User: The surface this minibinder covers is a patch of loops and neighbouring helix on a bacterial DUF6884 domain-containing protein.

Target: MKHTEEPADFVLVGCVKRKLAVPALARDIYASPLWRFRREYAEQCAVPWFILSAKHGLLDPDTYIEPYDLALADLPSAERREWSHRVLDQFRDVTDVVAGKTIEVHAGKMYVEYGLERELSQAGANIRRPLAQIPGIGSQIAWYKTHLES

Starting binder: MSFREEAREFVRVLKRYLSREEAEELVEALEREYDAQAKALRREYRRRMAETDDPEERERIEREYLREAERIQTFFFTIIDVIELEALGDRQ

Predicted structure:
């Protein structure tokens, strides 16, 4: 008997470096093919989704923001840990109970593996990373092409 | 022929001469140049808007800002998108 994997309760998508030169809604300001696939995937999941932003932490896709130039990789390790705590705190503002939630994450290693995954797991969340074993932009885009409605 | 189609044909030729790593370095360089131009454009926009309360002048400044933003976005995003999709992200 085959199982269908249960829907996640939330989807988190990592931002990308390239942004519009003008202010826009967060969902619209990131400007690469990988971002467009991440956004489309998250929107098709039909659950609440948020952006992991180096500058803003957990970011609502409908928040109006200015273009920014900050990468998590450029922060000292202490500030990256603080960022992970901030994201957890912000996540608790969008749901009263983190424990038991399934969170599907589509973000680069720097956003996930250096604090955030640990913080969310310690809070009791179940982390799902479908692309964790798929390195490289090309392979990830191929994954989205086979998992998105045409 | 559209600019996107011209970029695609150029990248098809370029792929024969660049390794994957060299194409990635080219994308990074193009992104740095775009970011520098976008930052300078927004900084100048803010400066000009702070210097005037005249509605017509502010409207002109904004039109110029948006037009220039679209110009650099179209140029850089088209080239970078094609490189990412054709040389780095897809077969061939």
């Amino acid at each position: 008997m085959k199982h269908t994997e249960e829907p996640a309760d939330f989807v988190l998508v990592g931002c990308v470096k390239r942004k519009l030169a003008v202010p826009a809604l967060a969902r619209d300001i990131y400007a690469s093919p990988l971002w467009r696939f991440r956004r489309e995937y998250a929107e098709q999941c039909a659950v609440p989704w948020f952006i992991l932003s180096a500058k803003h932490g957990l970011l609502d896709p409908d928040t109006y923001i200015e273009p920014y130039d900050l990468a998590l990789a450029d922060l000292p390790s202490a500030e990256r840990r603080e960022w992970s705590h901030r994201v957890l705190d912000q996540f608790r503002d969008v749901t009263d109970v983190v424990a038991g939630k399934t969170i599907e994450v589509h973000a680069g290693k720097m956003y996930v593996e250096y604090g955030l995954e640990r913080e969310l797991s310690q809070a009791g969340a179940n982390i799902r990373r479908p692309l964790a074993q798929i390195p490289g932009i090309g392979s990830q885009i191929a994954w989205y092409k086979t998992h998105l409605e045409s | 022929m559209s600019f996107r189609e011209e970029a695609r044909e150029f990248v098809r030729v370029l792929k024969r001469y660049l390794s994957r790593e060299e194409a990635e370095e080219l994308v990074e360089a193009l992104e740095r140049e775009y970011d520098a131009q976008a930052k300078a454009l927004r900084r100048e926009y803010r400066r000009r808007m702070a210097e005037t309360d005249d509605p017509e002048e502010r409207e002109r400044i904004e039109r110029e800002y948006l037009r220039e933003a679209e110009r650099i976005q179209t140029f850089f995003f088209t080239i970078i998108d094609v490189i990412e999709l054709e040389a780095l992200g897809d077969r061939q």

How do the two meet?

Expert: Binder helices 2 and 3 lie across the target's R18 to V22 loop, reaching P33 and R36 on one side and E66 to D69 on the other. All structures and effects described here are computed, judged by how a predicted interface scores rather than by experiment. Each candidate is compared with the incumbent, the best design so far.

User: Binder R46, in helix 2, forms a salt bridge with target E66. What does R46A do?

Expert: The modelled interface deteriorates sharply. Alanine has no lasting contact with the target, and binder R42 also comes off target P23. The long, positive side chain probably secures this edge of the site.

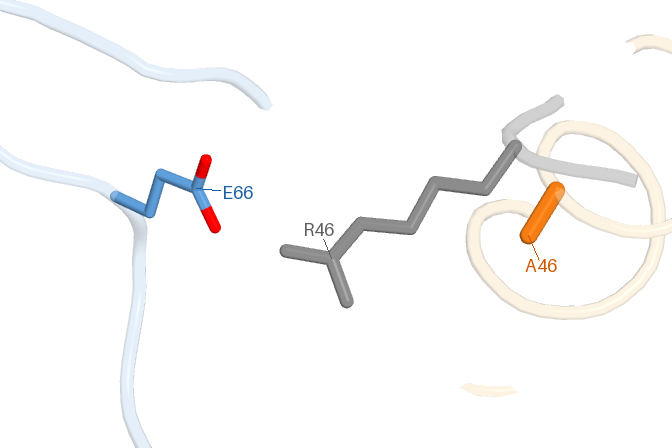
R46A beside target E66, with the old side chain gray, the new one orange and target residues blue. In every panel, a dashed line is a polar contact in that particular model; the discussion ignores those that don't recur across predictions.

User: Binder R42, a turn away, lies against target P23, E66 and P67 and pairs with E66's charge. How does R42Y fare?

Expert: Predicted affinity falls. Tyrosine settles on target V22 and P23, and the binder shifts, costing its Y34 a hydrogen bond to the target's K19 backbone. A rigid ring may not fit where flexible arginine does.

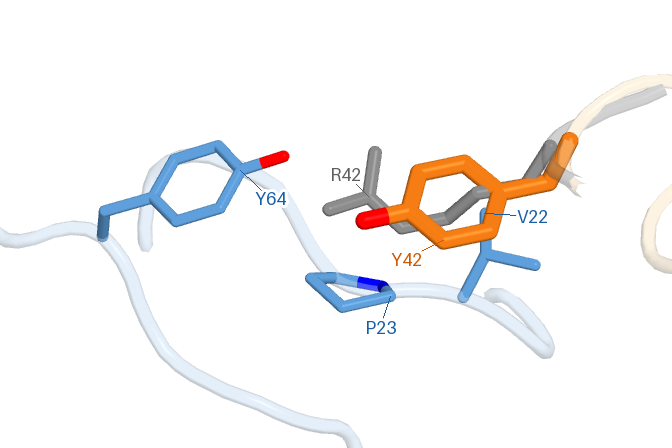
R42Y near target V22, P23 and Y64, with the old binder laid onto the new pose.

User: In helix 3, binder Q73 rests on target L20 and hydrogen-bonds to the backbone of A21. What about Q73I?

Expert: This mutation is expected to hurt badly, and the binder can no longer be placed with confidence. Isoleucine's side chain cannot hydrogen-bond, so it would probably leave a polar backbone group covered without a partner.

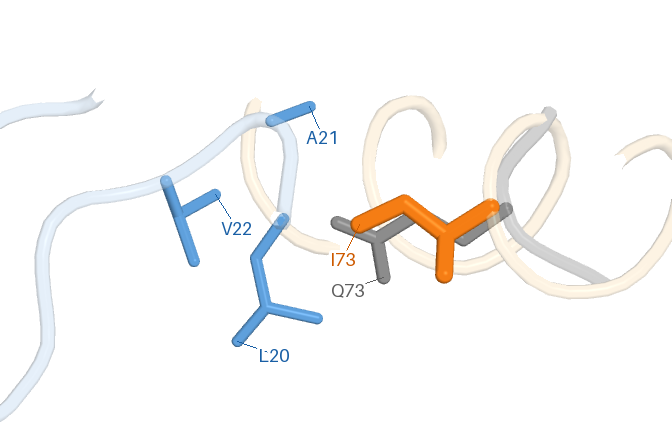
Q73I with target L20, A21 and V22, the variant laid onto the earlier design's pose.

User: Binder D81 makes salt bridges with target R18 and R36 and touches P33. What happens with D81N?

Expert: The modelled interface deteriorates. Asparagine keeps the P33 contact and hydrogen-bonds to target R18 and the A31 backbone, but the salt bridges go, as do binder Y34's bonds to the target loop. Since the shape hardly changes, the missing charge is the likely cause.

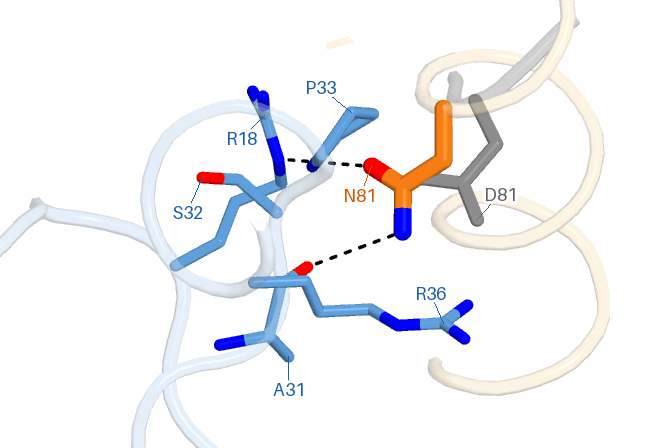
D81N among target R18, A31, S32, P33 and R36.

User: Binder E31, in helix 2, only grazes target R18. And E31D?

Expert: Predicted affinity rises, making this candidate the incumbent. Aspartate forms a salt bridge with R18, while binder D81 gives up its own to that arginine but keeps R36. Binder Q92 also gains a hydrogen bond to target S139. The shorter side chain seems to place its charge better for R18.

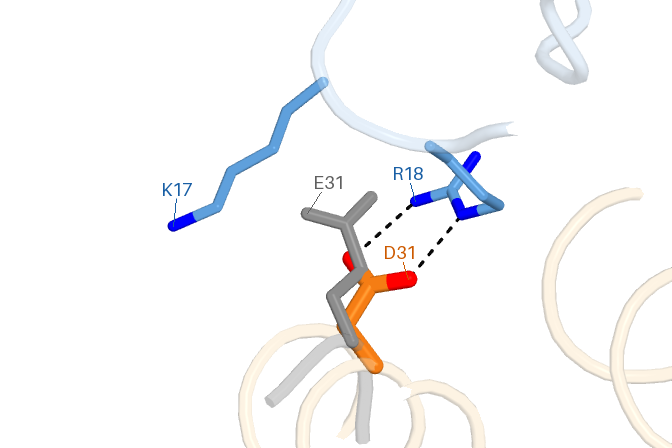
E31D next to target K17 and R18.

User: Binder E84 also pairs with target R18, and it touches P33. What comes of E84W?

Expert: It is expected to hurt. Tryptophan leans on target I137 instead, and binder L85 loses P33. Although binder D81 regains R18, that and the new hydrophobic contact apparently cannot make up for the lost acid.

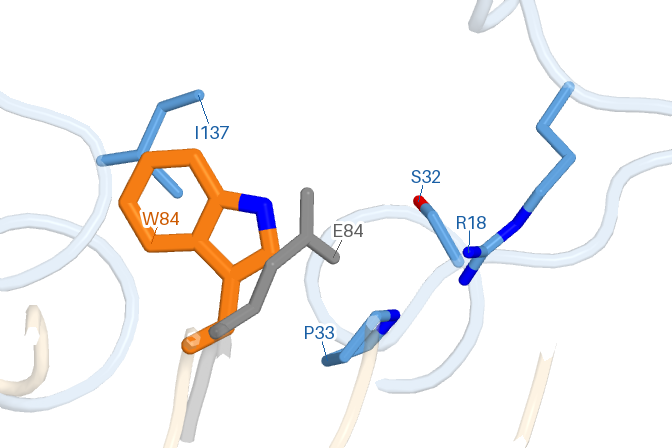
E84W with target R18, S32, P33 and I137.

User: Binder D53 sits in a loop, with no regular target contact. Does D53G matter?

Expert: Predicted affinity is essentially unchanged, and the incumbent stays. Glycine makes no lasting contact either, so the position is probably too remote to count.

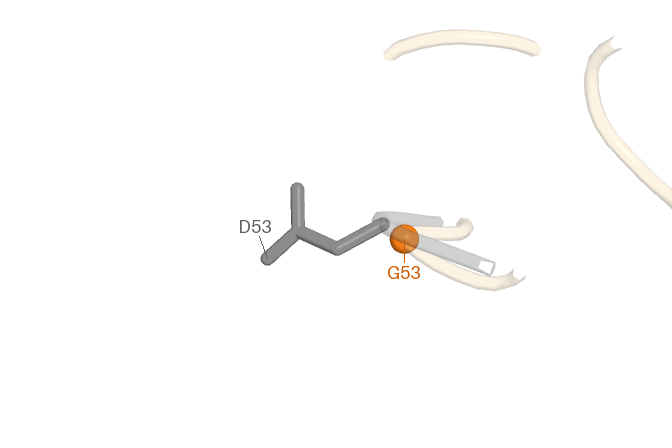
D53G, with no target residue close enough to be drawn.

User: In the incumbent, binder D81 touches target P33 and pairs with R36. How about D81M?

Expert: Predicted affinity falls. Methionine still lies against P33 but offers R36 no charge. With both a polar and a hydrophobic neutral replacement doing worse, this position appears to need an acid.

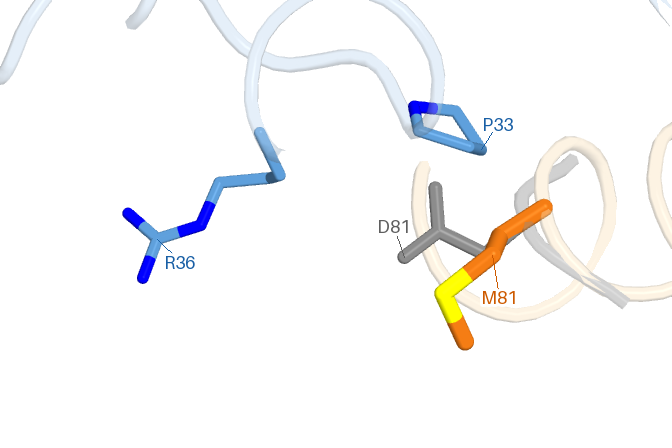
D81M beside target P33 and R36.

User: Back at binder E84, with its salt bridge to target R18 and contact with P33, what does E84R do?

Expert: The modelled interface deteriorates severely, leaving no reliable docking arrangement. Like tryptophan, arginine removes the acid, and it also brings a positive charge toward R18. Repulsion could explain the larger loss.

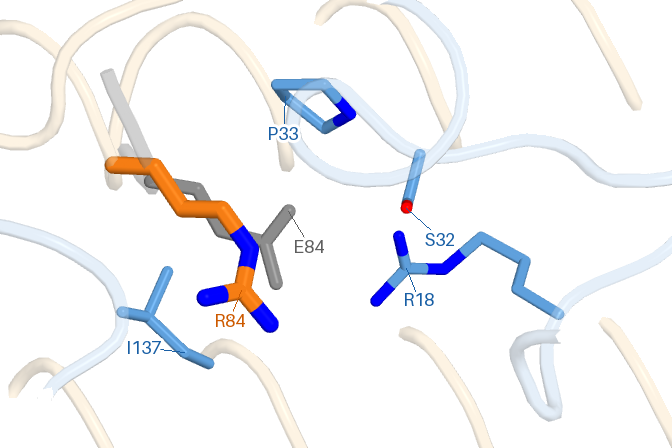
E84R with target R18, S32, P33 and I137, the variant laid onto the earlier design's pose.

User: With E31D in place, binder R42 touches target P23 and pairs with E66. What does R42Y do in this background?

Expert: Here predicted affinity falls steeply. Tyrosine again moves onto target V22 and P23 and the binder shifts, with its Y34 losing the bond to target K19 and its A38 leaving A21. Binder R4 also ends up near the like charge of target R36. In both backgrounds, the ring seems to disturb helix 2's seating on the loop.

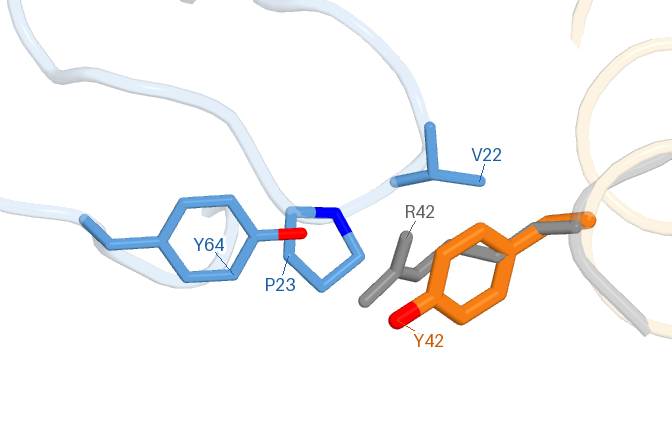
R42Y near target V22, P23 and Y64, the old binder laid onto the new pose.

User: Binder F77, in helix 3, lies against target R18, L20 and A31. What is the effect of F77S?

Expert: It is expected to hurt greatly, and the prediction cannot settle on a trustworthy placement. Small, polar serine probably leaves a gap where the ring covers leucine, alanine and arginine's hydrocarbon stem.

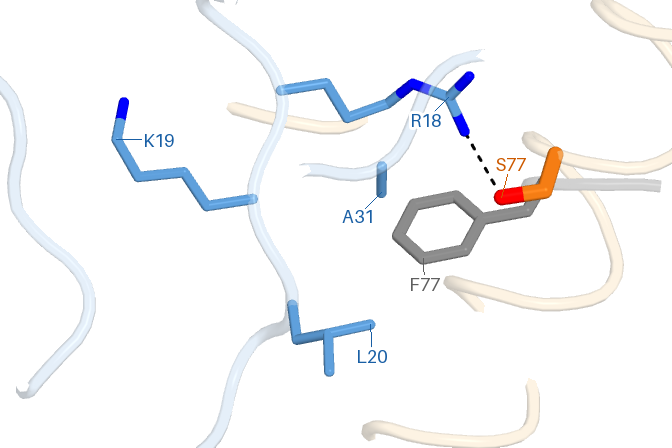
F77S with target R18, K19, L20 and A31.

User: Binder L66 rests on target V22. What about L66N?

Expert: The modelled interface deteriorates. Asparagine only brushes V22, and binder Q92 loses its bond to target S139. A polar amide is presumably a poor match for valine's methyl groups.

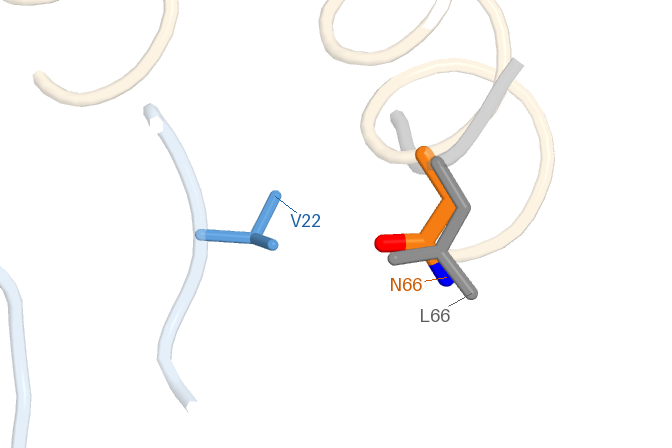
L66N beside target V22.

User: Its neighbour, binder Y65, touches target V22 and hydrogen-bonds to the A21 backbone. How does Y65L turn out?

Expert: The modelled interface improves, so this candidate becomes the incumbent, carrying E31D along. Leucine keeps the V22 contact, and binder R42 takes over hydrogen bonding to the A21 backbone. In exchange, R42 leaves target P23 and E66, and binder K39 no longer packs against target D69. The smaller residue may give R42 room to reach the loop, which suggests that its E66 salt bridge is dispensable.

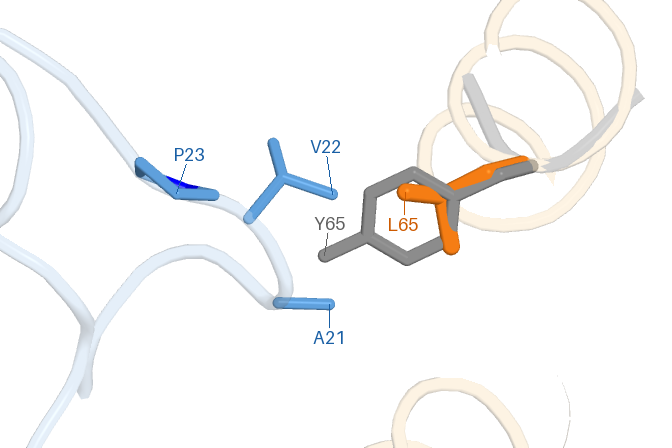
Y65L with target A21, V22 and P23.

User: Binder R91, in the tail, has no persistent contact with the target. Does R91Q change anything?

Expert: The modelled interface holds level, and the mutation is not kept. Glutamine finds no steady partner either, so the charge here seems unimportant.

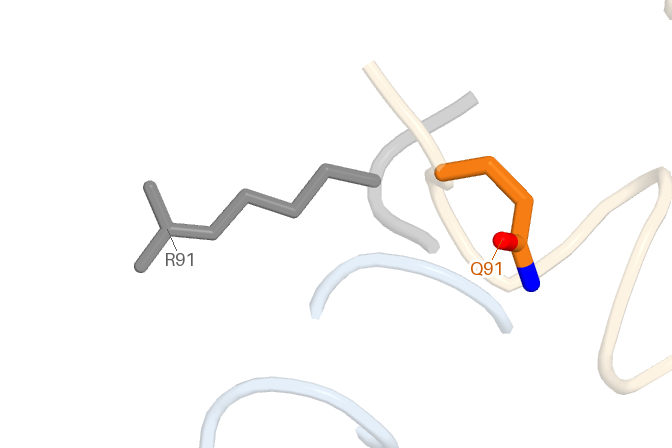
R91Q, with the old binder laid onto the new pose and no target residue near enough to draw.

User: Binder I80, in helix 3, sits against target R18. What follows from I80L?

Expert: Predicted affinity rises, and I80L joins E31D and Y65L in the incumbent. Leucine touches the same arginine, and binder K39 packs against target D69 again. The contacts do not clearly explain the gain, though leucine generally suits helices better than isoleucine, which branches close to the backbone.

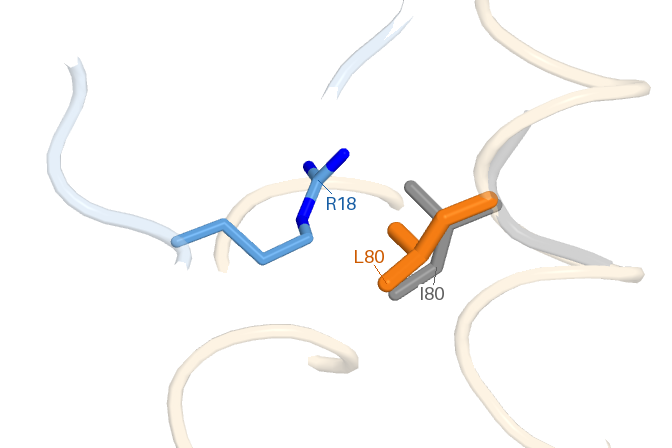
I80L against target R18.

User: Binder A69 makes only glancing contact with target A21 and V22. What does A69L do?

Expert: The modelled interface deteriorates drastically. Leucine does press on A21, but binder A38 loses that residue and binder Y34 loses its bonds to the target's K19 and A21 backbone. New contacts elsewhere, including binder L85 with target F37 and binder D90 with target K145, do not compensate. The extra bulk probably wedges the loop away from helix 2.

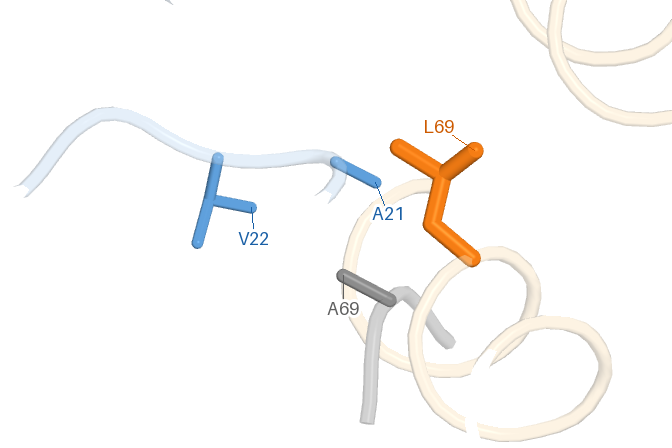
A69L beside target A21 and V22.

User: Binder R91 still has no steady target partner. And R91H?

Expert: Predicted affinity stays about where it is, as does the incumbent. Histidine makes no lasting contact, although binder L85 picks up target I141. As with glutamine, the side chain here appears to matter little.

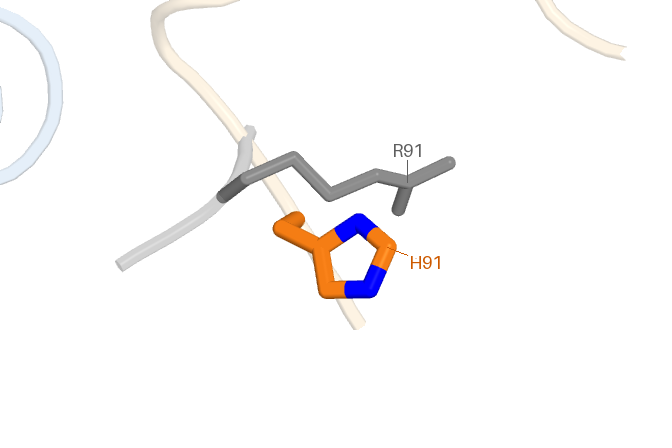
R91H, with no target residue within drawing range.

User: Binder K39, in helix 2, lies against target D69 and forms a salt bridge with it. What about K39Q?

Expert: It is expected neither to help nor to hurt appreciably, and is not carried forward. Glutamine hardly reaches D69. The salt bridge may be worth little because it lies at the rim, where water competes for both charges.

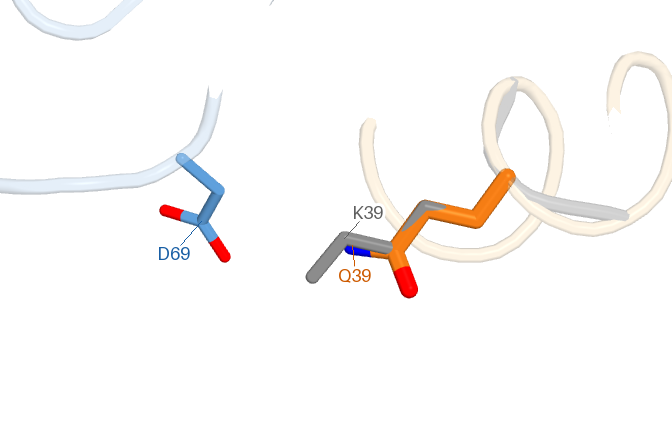
K39Q next to target D69.

User: Which design is best overall?

Expert: The one carrying E31D, Y65L and I80L. Its modelled interface is confident and far better than the starting binder's.

Final binder: MSFREEAREFVRVLKRYLSREEAEELVEALDREYDAQAKALRREYRRRMAETDDPEERERIERELLREAERIQTFFFTILDVIELEALGDRQ

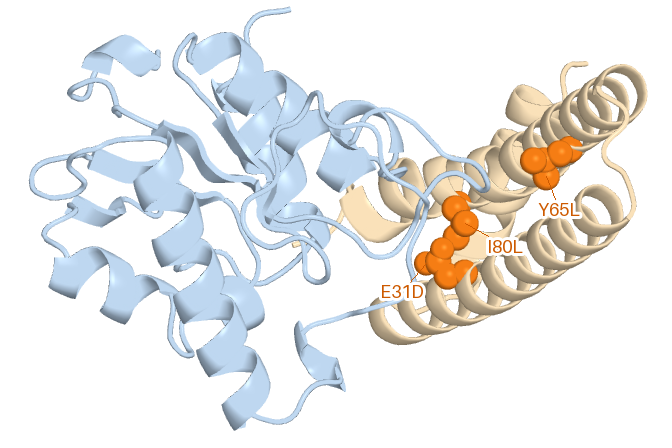
The whole final complex, with the target pale blue, the binder pale orange and side chains that differ from the start as orange spheres.

User: What does this target want from a binder?

Expert: The predictions favor a close fit around the target's R18 to V22 loop. Its backbone takes hydrogen bonds from binder Y34, R42 and Q73, while its side chains suit hydrophobic cover: F77 over target R18, L20 and A31, leucine at binder 80 against R18, and leucines at binder 65 and 66 against V22.

They also favor acids facing the target's arginines, with binder D31 and E84 at R18 and binder D81 at R36, and they favor keeping binder R46, which pairs with target E66 in the starting design. Binder positions 39, 53 and 91 tolerate the changes tried.

The changes to avoid, by these predictions, are neutralizing or reversing the acids at binder 81 and 84, removing Q73's hydrogen bond, putting small or polar residues at 66 or 77, and crowding the target loop with tyrosine at binder 42 or leucine in place of the small A69.